The target is orotate phosphoribosyltransferase from Bradymonadales, an enzyme of pyrimidine synthesis. The site spans several strands, neighboring loops and part of a helix, and the binder is a nanobody of 126 residues.

Target sequence: MSSLADLKELILRESVQFGEFTLASGQTSRIYIDIRKSSLHSEGAYLIGQCFWERIQSLCPEAKGVGGLTLGADPLVSATAISAHLDGKRFASIIVRKEAKAHGTQRQIEAPGFINPPDQVVAVDDVVTSGGSTLQAIRALREAGFQVKYALAVVDRNAGAKELLADHHVELHSLFSLDDLCK

Starting nanobody: QVQLVESGGGLVQPGGSLRLSCAASGFTFEYYGDLTLGWFRQAPGQGLEAVAAIDGNVGFTMYADSVKGRFTISRDNSKNTLYLQMNSLRAEDTAVYYCAAQDYGDYVLPGLFEYWGQGTLVTVSS

Here is the predicted structure of the unmutated complex.
């Protein structure tokens, strides 16, 4: 819990601006969020890794790795795997490409050699809105043969992602909601 | 590798219509979950203005107040193409129109759009 409180403070300082912002939905938002300003920060990467690893041990202790869509998830998957290593556990970080390679394997994922289907992995993302990018990562992980039951986000903007992912049999959890950051 | 190429600009009378197209290559609309596509315009001597945007998943749309009811943004994922249907054109719609894409987030701010076309000129005059 102290790691979560420290992370909230960092996110509010580095990743959040208040103002008036127009969204692609036609709605306006009082808050601008770019979690990359925290996830590419040394303290932020550490704290996110700790928080994600702790949450994974509670939700899905059988998971063998985390995977997410490049580029936003790249620091998240590495940070989580490092925290698992510090806790004495071998754990995979998986990078999901936006498109498969054109030649050869046509693989959409990059993963270490020890993780194999049907190992269970947790999908991760930095900010979820509609859930579309997260679902893209989940589909790629499932196409590679991995089991995906859970997704973790640093921030859930409560814009339909829980419902979308539930329709695809994935339970979304987040470290923060938009309301948590607006307080 | 990522390219956006606009077409369909030209000279048109006030009250007329044009349809702009933006063909994308180097990425696929259907596989970008939180992709945001937009049209921006820049009139001579003016700053860049957001005209319309559409999200890559659900198809929610945003329009500038100055074009609501006259312009329609749409996309065709099978052709990897974004469109702007412009009806009831006015002289103040004269501008260079740019297609743009953002593969992170849904904020409609020009500085957040990573990929841009070279623009197509629309001139509305009698």
């Amino acid at each position: 819990m102290s790691s979560l409180a420290d992370l909230k403070e960092l996110i509010l300082r580095e990743s959040v601006q208040f103002g008036e912002f127009t969204l692609a939905s036609g709605q306006t938002s009082r808050i601008y969020i770019d979690i990359r300003k925290s996830s590419l920060h040394s303290e932020g990467a550490y704290l996110i890794g700790q928080c994600f690893w702790e949450r994974i041990q509670s939700l899905c202790p059988e998971a063998k790795g985390v995977g997410g869509l490049t580029l936003g998830a790249d620091p998240l998957v590495s940070a989580t795997a490092i925290s698992a290593h510090l806790d004495g556990k071998r754990f995979a970080s998986i990078i999901v490409r936006k498109e498969a390679k054109a030649h050869g394997t046509q693989r959409q994922i990059e993963a270490p050699g020890f993780i194999n289907p049907p190992d269970q992995v947790v999908a991760v993302d930095d900010v979820v809105t509609s859930g579309g990018s997260t679902l893209q990562a989940i589909r790629a992980l499932r196409e590679a043969g991995f089991q995906v039951k859970y997704a973790l986000a640093v921030v859930d903007r409560n814009a339909g992602a829980k419902e979308l992912l539930a329709d695809h049999h994935v339970e979304l959890h987040s470290l923060f909601s938009l309301d948590d950051l607006c307080k | 590798q990522v390219q956006l190429v606009e077409s369909g600009g030209g000279l048109v009378q006030p009250g007329g219509s044009l349809r702009l197209s933006c063909a994308a290559s180097g990425f696929t609309f259907e596989y970008y979950g939180d992709l945001t596509l937009g049209w921006f315009r820049q009139a001579p001597g003016q700053g860049l203005e957001a005209v319309a945007a559409i999200d890559g998943n659900v198809g929610f749309t945003m329009y500038a107040d100055s074009v609501k009811g006259r312009f329609t943004i749409s996309r065709d994922n099978s052709k990897n193409t974004l469109y702007l249907q412009m009806n009831s054109l006015r002289a103040e719609d004269t501008a260079v129109y740019y297609c743009a894409a953002q593969d992170y987030g849904d904020y409609v701010l020009p500085g957040l759009f990573e990929y841009w076309g070279q623009g197509t000129l629309v001139t509305v005059s009698s």

All structures and changes in binding described here come from computation, not experiment. Residues are numbered sequentially along each chain, not by an antibody scheme. Each round is compared with the template, the best design so far.

What happens on changing aspartate 106 to tyrosine in the binder's CDR3? Asp106 forms a salt bridge with target Arg157 and a backbone hydrogen bond with target Ala24. The variant is predicted to bind much more weakly and has no reliable pose. Lost charge and added bulk may both contribute.

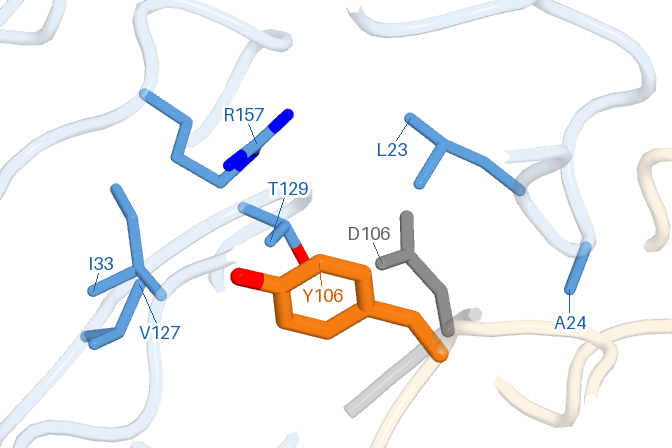
Aspartate 106 to tyrosine, with the old side chain gray, the new one orange, and target residues, including Ala24 and Arg157, blue. Dashes in these pictures mark polar contacts in a single prediction; only those that persist from model to model count as bonds in the text.

What about aspartate 106 to isoleucine, at the same contact with target Ala24 and Arg157? This swap is computed to be unfavorable, and its placement is uncertain. Both replacements remove the negative charge, suggesting that the salt bridge matters.

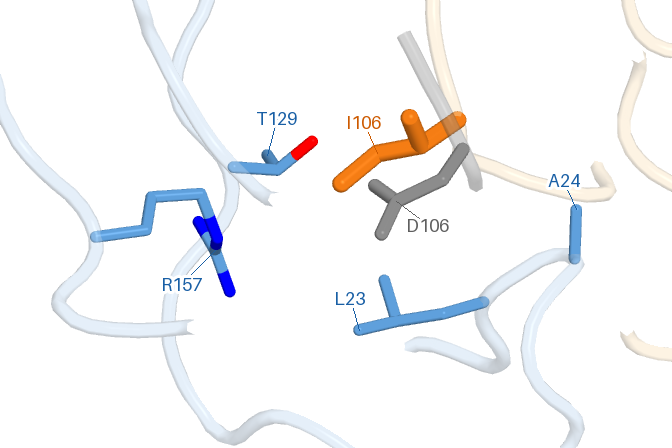
Aspartate 106 to isoleucine, near target Ala24, Thr129 and Arg157.

How does CDR1 respond to changing threonine 36 to tyrosine? Thr36 only grazes target Ala24. The result is computed to be strongly unfavorable. No dependable structure emerges, but the large ring may lack room here.

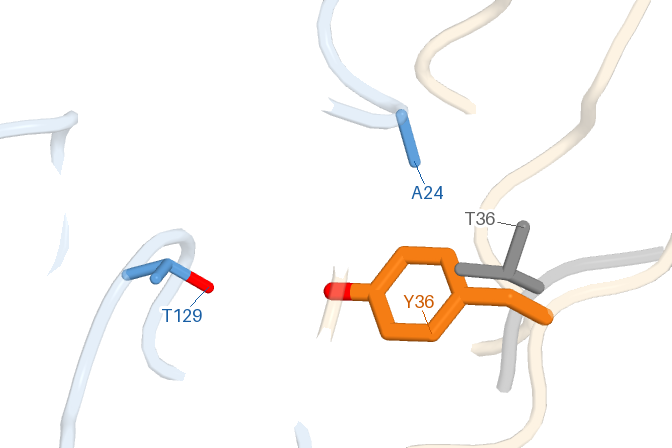
Threonine 36 to tyrosine, beside target Ala24 and Thr129.

What follows from changing leucine 112 to phenylalanine in CDR3? Leu112 rests against target Tyr32. The nanobody is predicted to bind more weakly. Its new contacts are unclear, though a flat ring may fit less well than branched leucine.

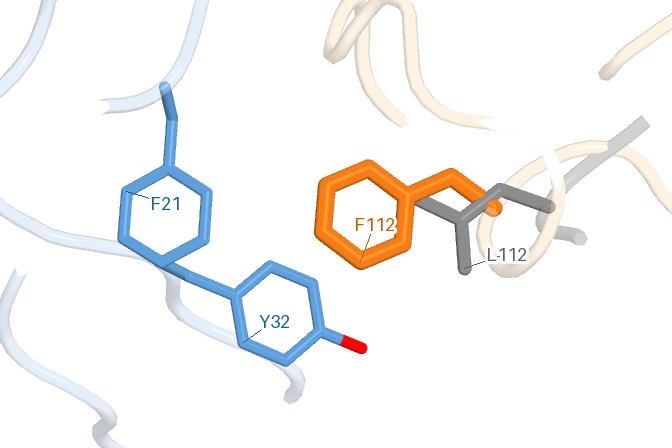
Leucine 112 to phenylalanine, with target Phe21 and Tyr32.

What does changing the binder's own tyrosine 32 to glutamate do? This CDR1 ring lies against target Lys98. The swap is computed to be unfavorable. Glutamate keeps that contact and adds a salt bridge to the lysine, and binder Tyr107 meets target Arg157, but binder Thr28 loses its backbone hydrogen bond to target Glu99. The new ion pair may not repay the loss of that bond and the ring.

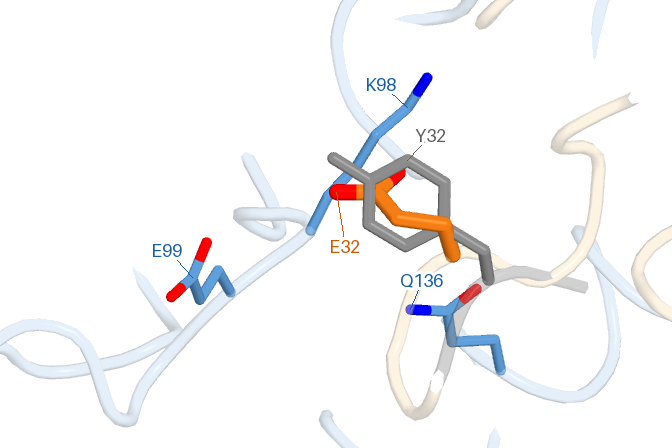
Binder tyrosine 32 to glutamate, near target Lys98 and Glu99.

What comes of pairing glycine 26 to threonine with leucine 112 to tryptophan? Gly26 in CDR1 brushes target Glu99, while Leu112 leans on target Tyr32. This pair is predicted to bind far more weakly, with no trustworthy pose. Crowding at 112 would fit the phenylalanine result, but the two effects cannot be separated.

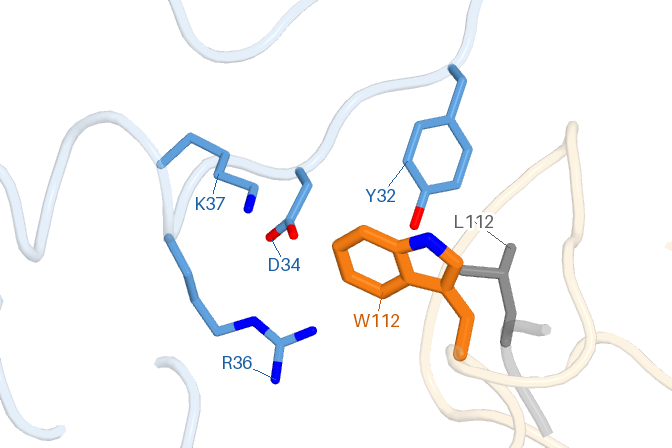
Leucine 112 to tryptophan, with target Tyr32, Asp34, Arg36 and Lys37.

How do aspartate 106 to glycine and tyrosine 107 to aspartate fare together? Asp106 holds target Ala24 and Arg157. Its neighbor Tyr107 nestles among target Phe21, Leu23, Ile31 and Tyr32 and hydrogen-bonds to the backbone of Ile31 and Ile33. The combination is computed to be highly unfavorable. The pose is unresolved, but losing a salt bridge and putting charge among nonpolar groups could both be costly.

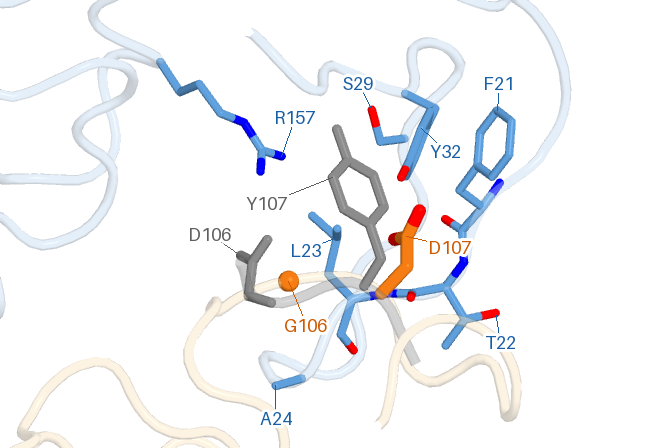
Aspartate 106 to glycine and tyrosine 107 to aspartate, laid onto the earlier pose near target Phe21, Tyr32 and Arg157.

And tyrosine 107 to leucine alone? Tyr107 supplies both nonpolar packing and hydrogen bonds to the target backbone. The variant is predicted to bind much more weakly and cannot be placed reliably. Hydrophobic character alone seems insufficient here.

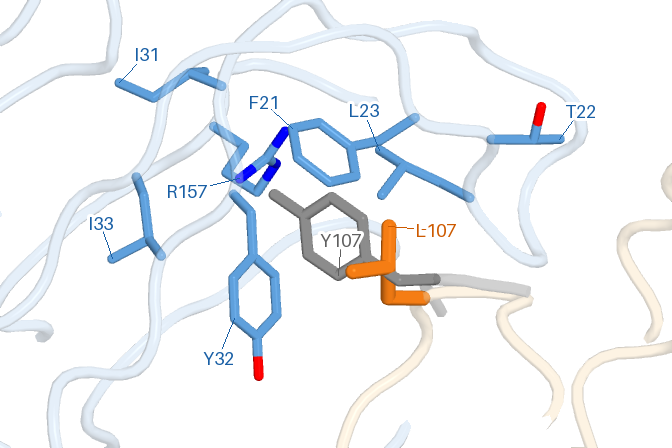
Tyrosine 107 to leucine, among target Phe21, Leu23, Ile31, Tyr32 and Ile33.

Does changing glycine 33 to glutamine in CDR1 matter? The backbone of Gly33 hydrogen-bonds to target Gln136. Predicted binding is about the same, so the template stays. Packing against Gln136 replaces that bond, and binder Tyr31 gains contact with target Glu99, perhaps an even trade.

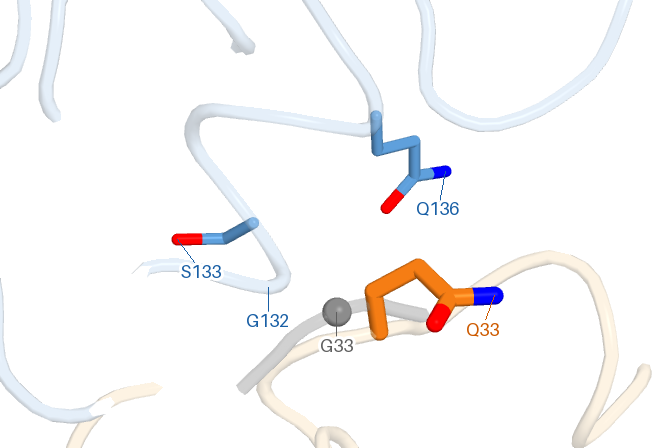
Glycine 33 to glutamine, beside target Gly132, Ser133 and Gln136.

What is the effect of phenylalanine 27 to tyrosine? This CDR1 residue scarcely reaches target Glu99. Adding the hydroxyl is computed to be unfavorable. The pose is uncertain, and the contacts do not explain the loss.

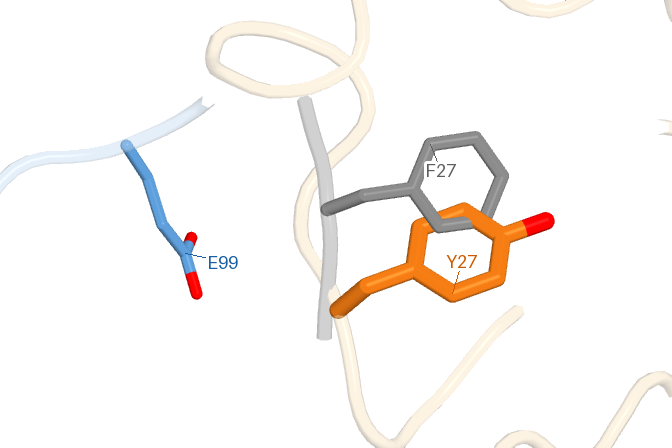
Phenylalanine 27 to tyrosine, near target Glu99.

Where does changing tyrosine 107 to proline lead? Tyr107 sits against the target strands that carry Phe21 and Tyr32. The design is predicted to bind far more weakly, without a credible pose. Like leucine, proline lacks the aromatic ring and hydroxyl, and it may also distort the loop.

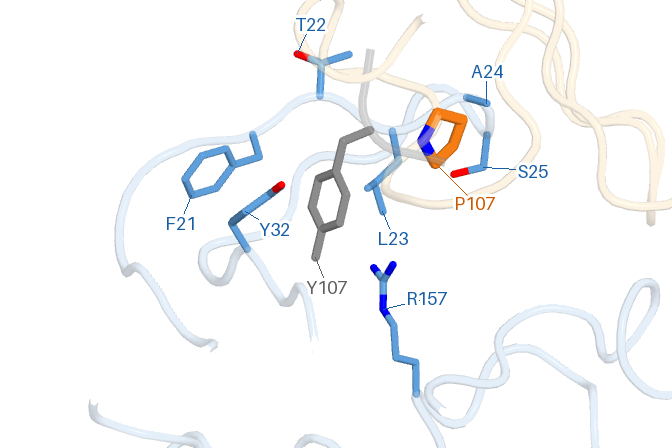
Tyrosine 107 to proline, laid onto the earlier pose by target Phe21, Leu23 and Tyr32.

What happens in CDR2 on changing methionine 62 to glycine? Met62 contacts target Thr22, Ala24 and Gly26, and shares a backbone hydrogen bond with Ala24. This variant is predicted to bind more tightly and becomes the template. The backbone bond survives, binder Ala53 now meets target Ala24, and binder Tyr32 meets target Glu99. Removing the side chain may let the surfaces settle closer.

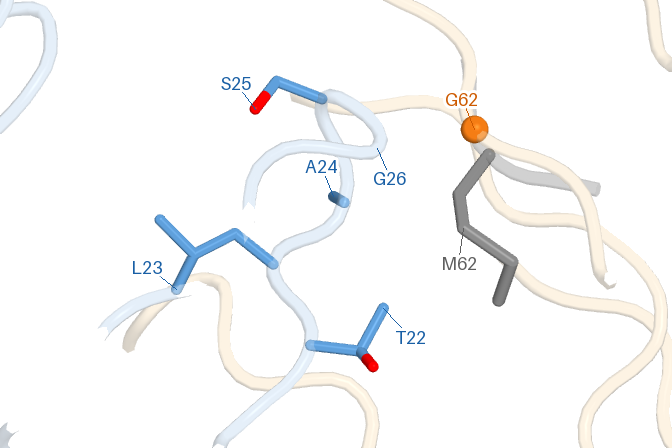
Methionine 62 to glycine, alongside target Thr22 through Gly26.

How does alanine 53 to tryptophan compare? Ala53 in CDR2 sits against target Ala24. The swap is computed to be unfavorable. Tryptophan contacts target Thr22 and Ala24, and binder Tyr107 hydrogen-bonds to target Arg157. However, the binder loses the Asp106 salt bridge, the Gly62 bond to target Ala24 and a bond from its Asp34 to target Ser130. The bulky ring probably shifts the interface.

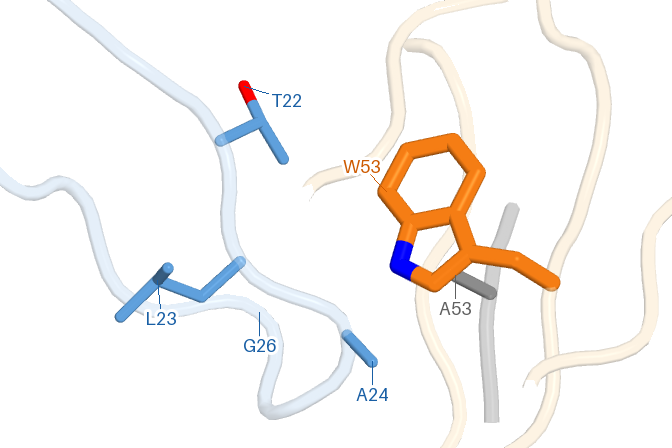
Alanine 53 to tryptophan, near target Thr22 and Ala24.

What about tyrosine 104 to histidine in CDR3? Tyr104 lies against target Arg36 and Asp126, hydrogen-bonding to the latter. Computed binding is essentially unchanged, and the swap is not kept. Histidine bonds to target Ser133 instead, while binder Tyr107 gains packing with target Arg157, plausibly offsetting the lost contacts.

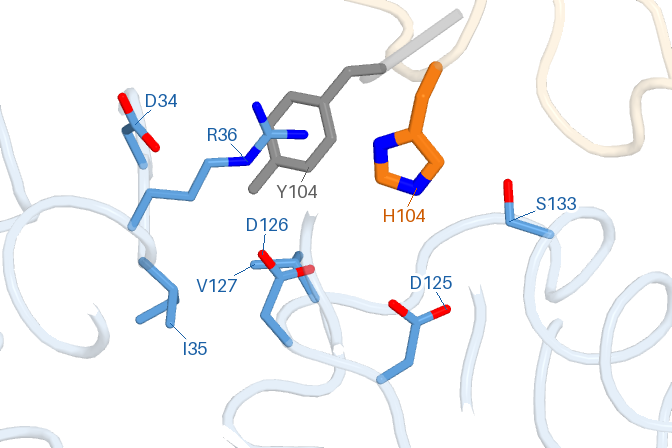
Tyrosine 104 to histidine, with target Arg36, Asp126 and Ser133.

How do aspartate 106 to glycine and tyrosine 107 to aspartate behave on the Gly62 template? Asp106 still pairs with target Arg157, and Tyr107 still lies on the target strands. The pair is again predicted to bind much more weakly, with no settled pose. The CDR2 change apparently cannot make up for these CDR3 contacts.

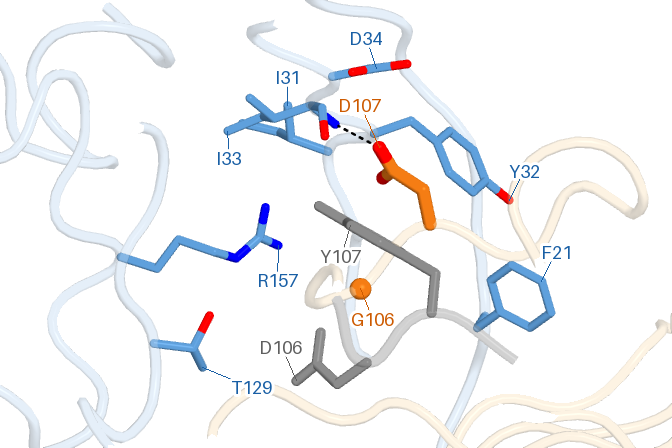
Aspartate 106 to glycine and tyrosine 107 to aspartate, near target Phe21, Tyr32 and Arg157.

What does aspartate 55 to tyrosine do in CDR2? Asp55 makes only glancing contact with target Ala24. The swap is computed to be favorable and joins Gly62 in the template. Tyrosine presses against target Ala24 and Thr129, so its ring probably covers surface that the short, charged aspartate could not.

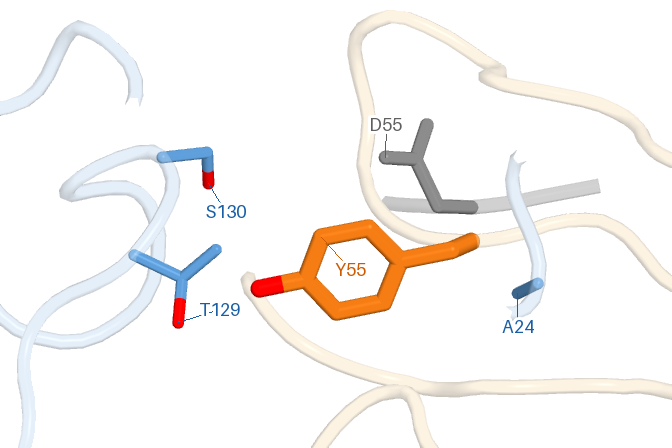
Aspartate 55 to tyrosine, beside target Ala24, Thr129 and Ser130.

What results from combining phenylalanine 60 to serine with tyrosine 104 to histidine? Phe60 in CDR2 rests on target Ser25, and Tyr104 contacts target Arg36 and Asp126. The design is predicted to bind more tightly, and both swaps are kept. Ser60 just skims target Ala24 and Ser25, His104 hydrogen-bonds to target Ser133, and binder Tyr32 gains a hydrogen bond to target Glu99. Histidine alone was neutral on an earlier template, hinting that less bulk at 60 helps, but serine was never tried alone.

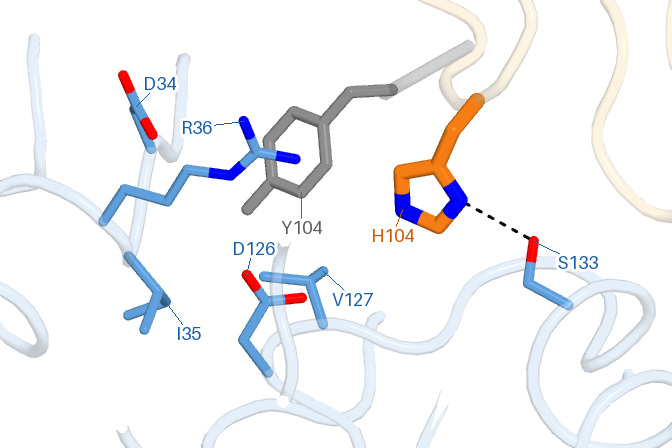
Tyrosine 104 to histidine, near target Arg36, Asp126 and Ser133.

The best design overall carries Tyr55, Ser60, Gly62 and His104. It is predicted to bind far more tightly than the starting nanobody, and its interface is modelled with confidence.

Final nanobody: QVQLVESGGGLVQPGGSLRLSCAASGFTFEYYGDLTLGWFRQAPGQGLEAVAAIYGNVGSTGYADSVKGRFTISRDNSKNTLYLQMNSLRAEDTAVYYCAAQDHGDYVLPGLFEYWGQGTLVTVSS

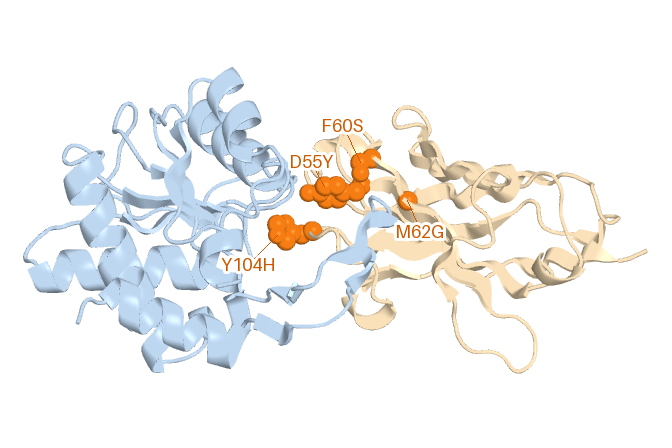
The final complex, with the target pale blue, the binder pale orange and the side chains that differ from the start as orange spheres.

The predictions favor a binder anchored by CDR3. Position 106 suits aspartate, facing target Arg157. Position 107 suits tyrosine, with its ring against target Phe21, Leu23 and Tyr32 and hydrogen bonds to the target backbone. Leucine is preferred to an aromatic ring at 112. The model also pairs binder Asp103 with target Lys98, binder Val108 with the backbone of target Thr22, and binder Asp34 with target Ser130 and Ser133, though these positions were never varied.

Around target Ala24, the predictions favor small side chains at binder positions 53 and 62, and tyrosine at 55 reaching toward target Thr129. Serine at 60 is favored together with histidine at 104. In CDR1 they favor keeping Phe27, Tyr32 and Thr36. The changes to avoid are large rings at 36, 53 or 112, loss of the charge at 106, and loss of the tyrosine at 107.